Mutating a minibinder against 6-carboxy-5,6,7,8-tetrahydropterin synthase

The target is the bacterial enzyme 6-carboxy-5,6,7,8-tetrahydropterin synthase. The site spans strands carrying Ala-rich and His-rich stretches, together with the neighboring loops. The binder has 63 residues, arranged as an N-terminal loop and two helices.

Target sequence: MYELVIKSQFAAAHNLRNYGGECESLHGHNWLVEVFIRAEALGPGGMVLDFGILKKEAEGVLQTLDHKYLNDLPYFEKREPSSENIARYIYEALVEKLRPYHIKPYKVTAWESEGAGASYMGEER

Starting binder: RPPLYELPTEEDFEEQRREFLEEAERRGLTEGPEYEEYMKNMEDVFGILREVQEKEERRRARQ

Predicted structure:
Amino acid sequence: MYELVIKSQFAAAHNLRNYGGECESLHGHNWLVEVFIRAEALGPGGMVLDFGILKKEAEGVLQTLDHKYLNDLPYFEKREPSSENIARYIYEALVEKLRPYHIKPYKVTAWESEGAGASYMGEER
Amino acid sequence: RPPLYELPTEEDFEEQRREFLEEAERRGLTEGPEYEEYMKNMEDVFGILREVQEKEERRRARQ
Repeated sequence: MYELVIKSQFAAAHNLRNYGGECESLHGHNWLVEVFIRAEALGPGGMVLDFGILKKEAEGVLQTLDHKYLNDLPYFEKREPSSENIARYIYEALVEKLRPYHIKPYKVTAWESEGAGASYMGEER
Repeated sequence: RPPLYELPTEEDFEEQRREFLEEAERRGLTEGPEYEEYMKNMEDVFGILREVQEKEERRRARQ
């Protein structure tokens, strides 16, 4: 079993509504993002996936979040832009971006701070 | 009308700035290109927060 990990980041603003639909205070974070890929076999060049490809695709996804007020994005219209849903957003977008390479992310973790991270690992188990 | 969030005060912005600086320290960012990027992103985020606040203030004034 092999595992690849890349790290990237984006900065954004959000507010989370409390139970009952009221908005919490507006604030922001620099999110640290980790993307995990796992495979049992190596491909061409002895690689699971070229790091340049993985990093480019991940950064392309993060650009859609970076320097945004996340609550205005369509994905977050009916979903709170929590770190959990941010991790899910990134995971699901990467599933599509990596489809041509026949590989899926194992896990995406979004850290809103060093001590607080949320991960999404997909629905299929 | 949808419920409204409380608009940040200048004290809230100052507190958030302090939290960003403390978080940089927790991440071990004290100097160099990574630190400078973190600080730039922090200022950019504050610009976003103020823009959202101004839009909400205009929306409330229209109602």

All structures and outcomes here are computed, and experiments might show different effects on binding.

At the start, the binder's loop lies against target Asn15, Cys23 and Leu26. Helix 1 follows the target from Leu26 to Leu32 and reaches Ser113 and Glu114, while helix 2 covers Ala11 to Ala13 and His67 to Tyr69. Each variant is built on, and compared with, the best design so far, called the incumbent. Mutations are always in the binder.

1. L4F leaves the prediction essentially unchanged. In the binder's loop, Leu4 only grazes target Cys23, and Phe4 only grazes Glu24. Elsewhere, binder Ile48 loses contact with target Ala13. The ring finds little surface to cover, and the starting design remains the incumbent.

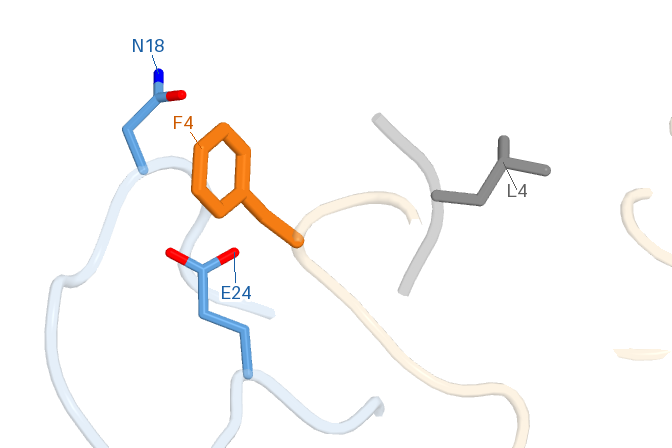
L4F near target Asn18 and Glu24, with the old binder laid onto the new pose; in the close-ups the old side chain is gray, the new one orange and target residues blue. Only one of the repeated predictions is pictured each time, with dashes for its possible hydrogen bonds; only those that persist from model to model count as bonds in the text.

2. Y5E with F20L is disfavored by the calculation. Loop residue Tyr5 rests against target Asn15, Cys23 and Leu26, whereas Glu5 makes no lasting contact. On helix 1, Leu20 just brushes the target's Gly28 and His29, which Phe20 covers. Both mutations remove an aromatic surface, so either could be responsible, and neither is kept.

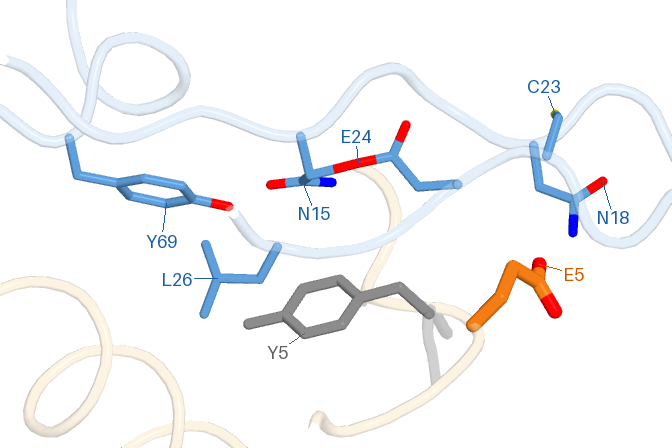
Y5E with target Asn15, Cys23, Leu26 and nearby residues.

3. Y5M with L49M comes out ahead in the prediction and becomes the incumbent. Met5 retains target Asn15 and Leu26 but lets go of Cys23. On helix 2, Met49 keeps Leu26 and His27, while both it and binder Ile48 lose target Ala13. The contacts alone do not explain the gain. Flexible, nonpolar methionine may fit better around Leu26, but neither mutation can be credited separately.

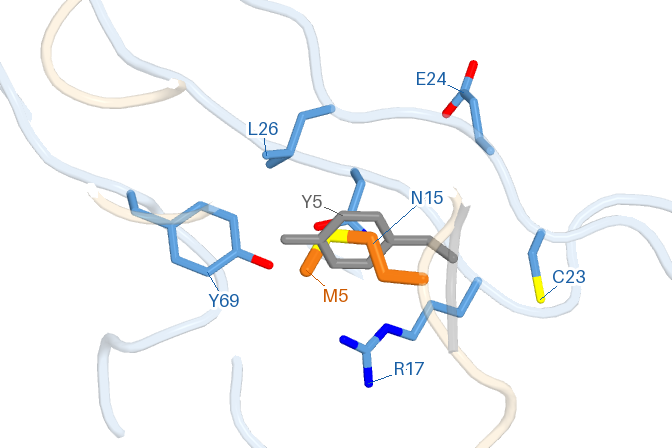
Y5M with target Asn15, Cys23, Leu26 and their neighbors.

4. F20W is predicted to stabilize the complex. Like Phe20, Trp20 lies over target Gly28 and His29, but it also reaches Asn30 and hydrogen-bonds to the Gly28 backbone. Glycine leaves the main chain accessible, which probably suits a broad indole ring carrying its own NH donor. Trp20 is carried forward.

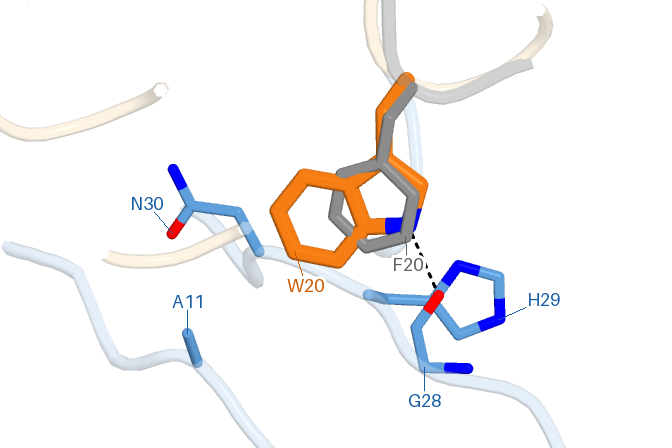
F20W beside target Ala11, Gly28, His29 and Asn30.

5. With N41D and K55R, both on helix 2, the design is more likely to bind, by the model. Asp41 keeps the contact Asn41 makes with target Ala11 and adds His67. Arg55 forms a salt bridge with target Asp72, where Lys55 has no persistent partner. A carboxylate beside a histidine and a guanidinium beside an aspartate are both plausible sources of the gain. The two mutations join the incumbent together.

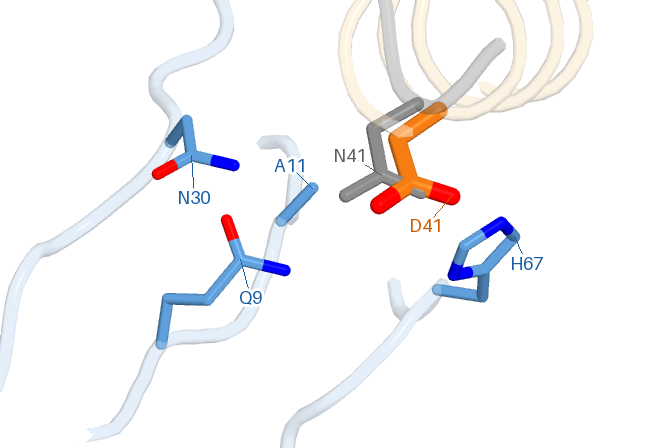
N41D among target Gln9, Ala11, Asn30 and His67.

6. W20Y with D41I falls far behind in the prediction. Tyr20 still covers target Gly28 and His29, trading the hydrogen bond to the Gly28 backbone for bonds to the His29 backbone and to Asn30. Binder Arg27, meanwhile, loses a hydrogen bond to Asn30. Ile41 touches target His67 but not Ala11, and lacks aspartate's charge. The damage could come from either position, and the incumbent stands.

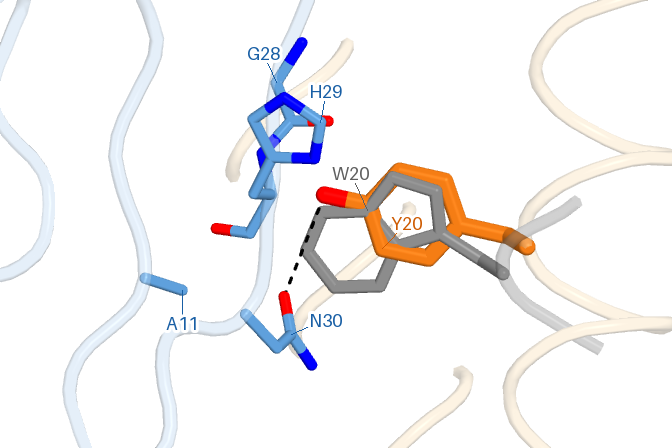
W20Y beside target Ala11, Gly28, His29 and Asn30.

7. For V45I, the calculation shows no real difference. Val45, on helix 2, now sits against target Ala11, Ala12 and Ala13. Isoleucine keeps these and extends to His67, while binder Ile48 loses target Tyr69. The alanine patch seems to accept either branched side chain, and Val45 stays.

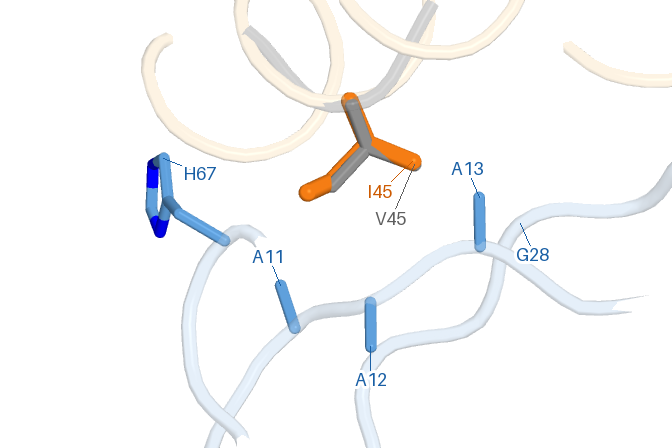
V45I with target Ala11, Ala12, Ala13, Gly28 and His67.

8. Q16E is neither favored nor disfavored by the calculation. On helix 1, Gln16 leans against target His27 and hydrogen-bonds to the backbone of Leu26 and Gly28. Glu16 loses the Leu26 bond, as expected when an amide donor is removed, but keeps the rest. That bond appears dispensable, though the mutation is not adopted.

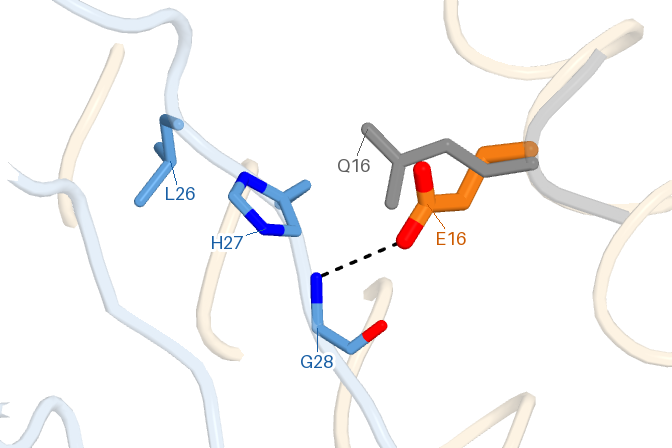
Q16E alongside target Leu26, His27 and Gly28.

9. P3W with D41M is predicted to destabilize the complex. In the loop, Trp3 preserves Pro3's contact with target Arg17 and adds a hydrogen bond to its backbone. Met41 keeps target Ala11 but exchanges His67 for Gln9. Losing the aspartate beside His67 may outweigh the new bond, although replacing a rigid proline could also carry a cost. Both mutations are dropped.

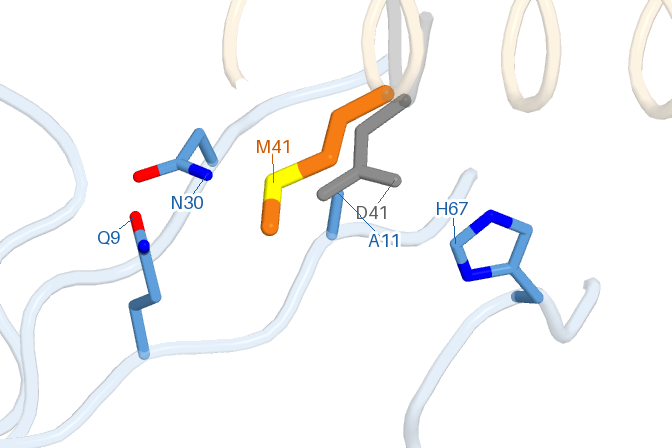
D41M among target Gln9, Ala11, Asn30 and His67.

10. E37R with I48L, both on helix 2, comes out level in the prediction. Glu37 has no regular contact with the target, and Arg37 only skims Gln9. Leu48 holds on to target Tyr69 and touches Lys68 in place of His67. This looks like an even exchange of nonpolar packing, and the incumbent is unchanged.

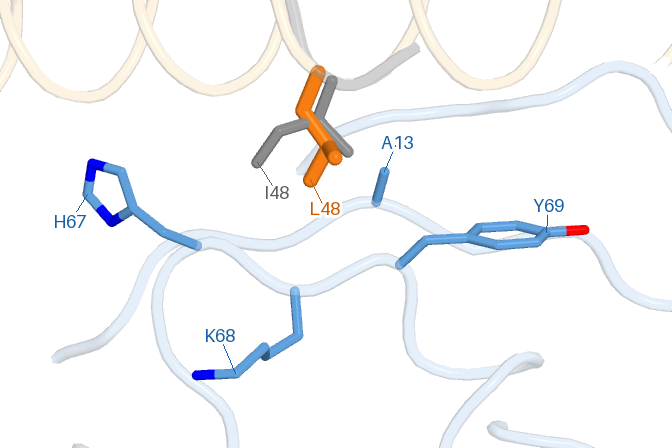
I48L with target Ala13, His67, Lys68 and Tyr69.

11. By the model, E6K is about as likely to bind as the incumbent. Glu6 and Lys6 both lie against target Ser25 from the binder's loop. Since reversing the charge has so little effect, this contact probably does not depend on charge. Glu6 remains.

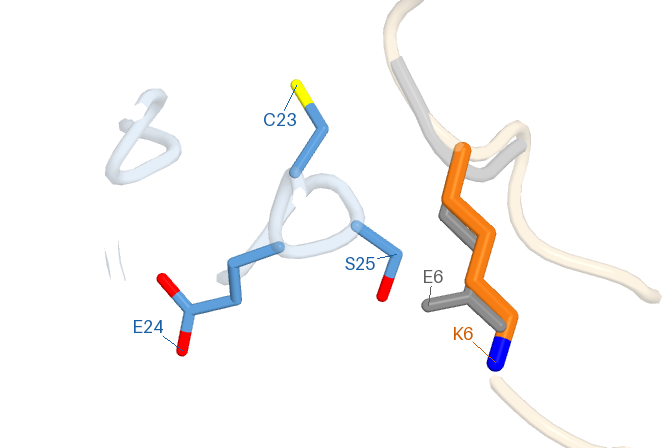
E6K near target Cys23, Glu24 and Ser25.

12. I48L alone makes no appreciable difference to the prediction. The side chain again shifts from target His67 to Lys68 while staying on Tyr69. Either isomer evidently serves here, which also suggests that variant 10 hid no large opposing effects. Ile48 is retained.

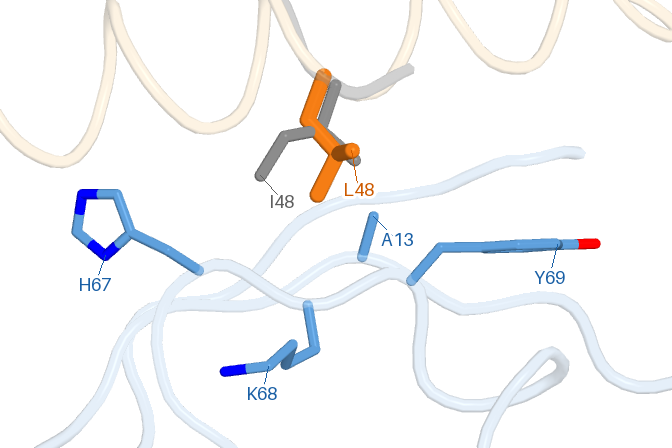
I48L with target Ala13, His67, Lys68 and Tyr69.

13. Q16E combined with E37R ties with the incumbent in the calculation. Glu16 again keeps target His27 and the Gly28 backbone bond while giving up the bond to Leu26. Arg37 finds no stable partner, and binder Glu6 slips off target Ser25. These losses seem to matter little, but nothing is gained and neither mutation is kept.

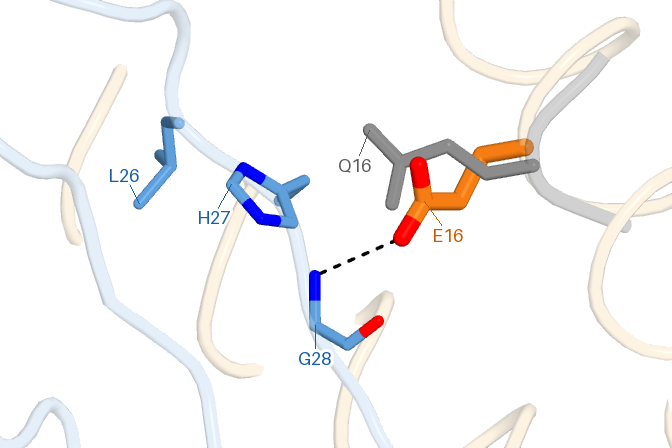
Q16E alongside target Leu26, His27 and Gly28.

14. D41F is strongly disfavored by the calculation. Phe41 keeps aspartate's contacts with target Ala11 and His67 and adds Gln9. Binder Pro3 and Met5 also pick up target Glu22 and Cys23, respectively. More contact therefore need not mean a better design. This lone mutation suggests that position 41 prefers a small polar side chain to a nonpolar one, which fits the setbacks in the variants carrying Ile41 and Met41. Asp41 stays.

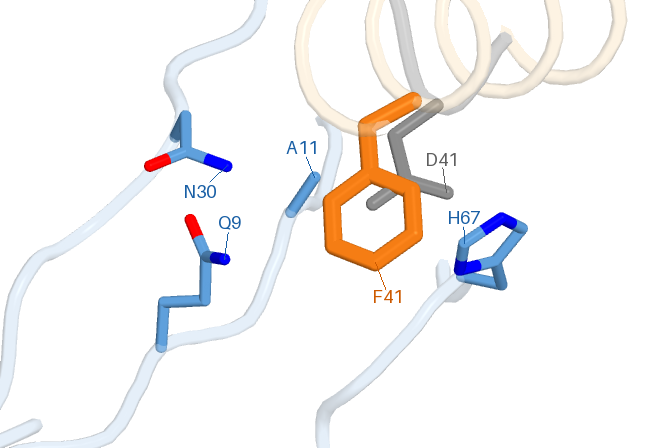
D41F among target Gln9, Ala11, Asn30 and His67.

15. Pairing E37R with V45I has a neutral predicted effect. Arg37 makes only glancing contact with target Gln9, and Ile45 adds His67 to the alanine patch that valine already covers. Neither addition seems substantial enough to help, so the incumbent holds.

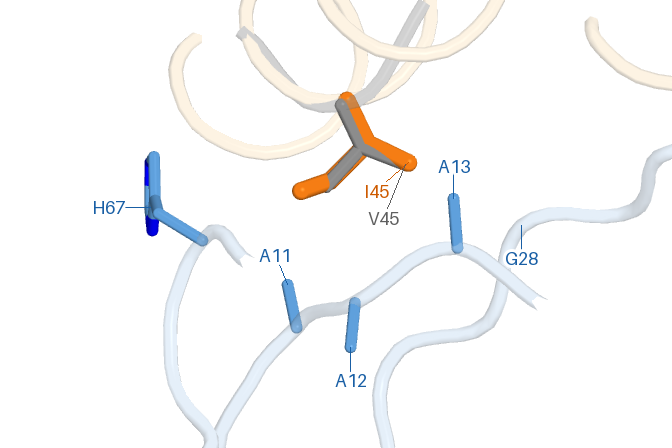
V45I with target Ala11, Ala12, Ala13, Gly28 and His67.

16. The prediction hardly moves for E6K with V45I. Lys6 stays against target Ser25, and Ile45 reaches His67 while binder Ile48 loses target Tyr69, as in variant 7. Mutations that are neutral separately are also neutral together here, and both are set aside.

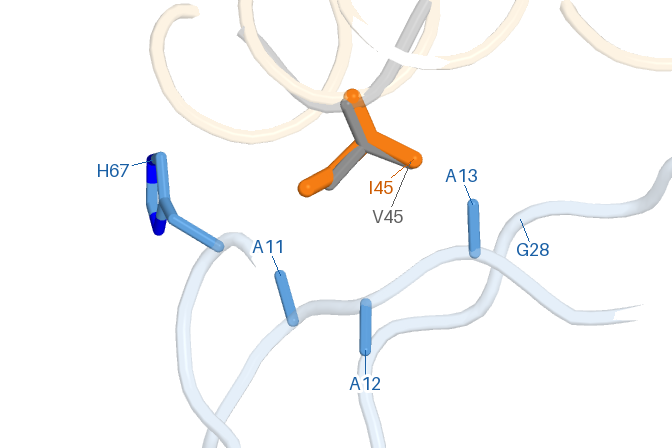
V45I with target Ala11, Ala12, Ala13, Gly28 and His67.

17. G47A leaves the complex about as stable as before, by the model. This helix 2 position has no sustained contact with the target as either residue. Alanine generally favors a helix more than glycine does, but no benefit shows here, and Gly47 is kept.

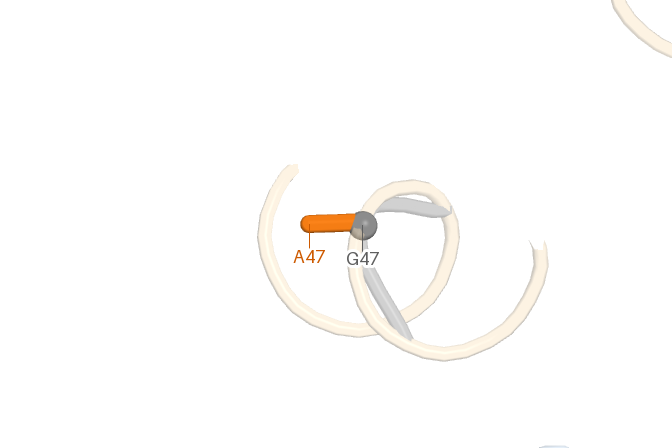
G47A, with no target residue close enough to be drawn.

18. P8L with Q16I comes out even with the incumbent in the prediction. In the loop, Leu8 takes over Pro8's contact with target Leu26. Ile16 still touches His27 but cannot make glutamine's hydrogen bonds to the Leu26 and Gly28 backbone. Binder Glu19 gains a hydrogen bond to target His27, perhaps compensating, while Glu6 loses target Ser25. Neither mutation is carried forward.

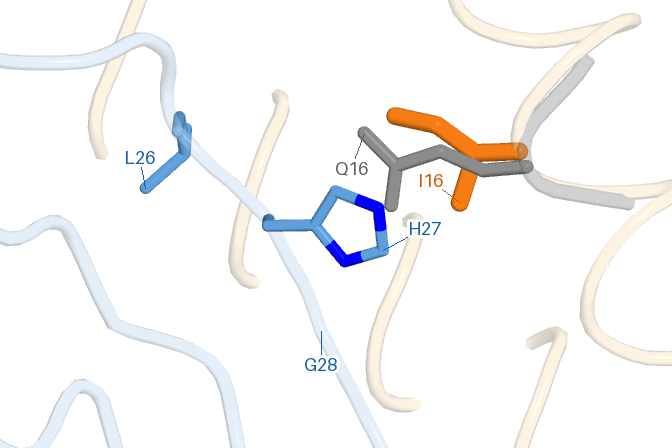
Q16I alongside target Leu26, His27 and Gly28.

The best design overall is variant 5, which carries Y5M, F20W, N41D, L49M and K55R. It comes out far ahead of the starting binder in the prediction, and its interface is modelled with confidence.

Final binder: RPPLMELPTEEDFEEQRREWLEEAERRGLTEGPEYEEYMKDMEDVFGIMREVQEREERRRARQ

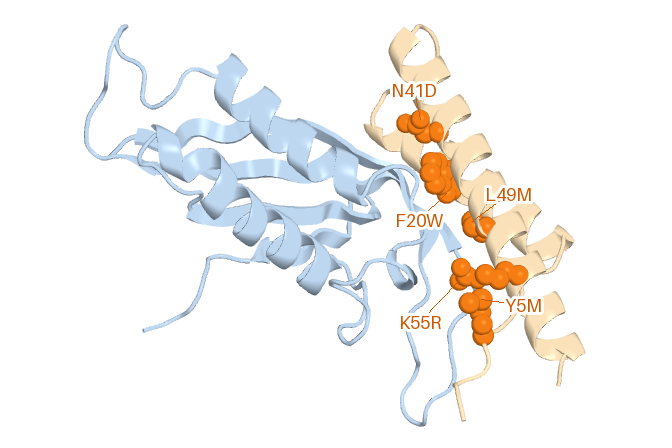
The whole final complex, with the target pale blue, the binder pale orange and side chains that differ from the start as orange spheres.

Against this target, the predictions most clearly favor tryptophan at binder position 20, covering target Gly28 to Asn30 and bonding to the Gly28 backbone, and aspartate at 41, beside target Ala11 and His67. They also favor nonpolar side chains around target Leu26, with methionine at 5 and 49, and arginine at 55 facing target Asp72, although these three mutations succeed only as members of pairs.

Binder positions 45 and 48 cover the target's alanine patch and His67 loop, where the model accepts Val or Ile at 45 and Ile or Leu at 48. Binder Glu23, Arg27 and Asp44 supply hydrogen bonds, and Tyr38 and Val52 add packing, but none is tested by mutation. Positions 4, 6, 8, 16, 37 and 47 tolerate the substitutions tried without predicted gain.

The main thing to avoid, by the calculation, is a bulky nonpolar residue at 41, even when it adds contacts. Glutamate at 5, leucine or tyrosine at 20 and tryptophan at 3 also warrant caution, since each appears only in a disfavored pair.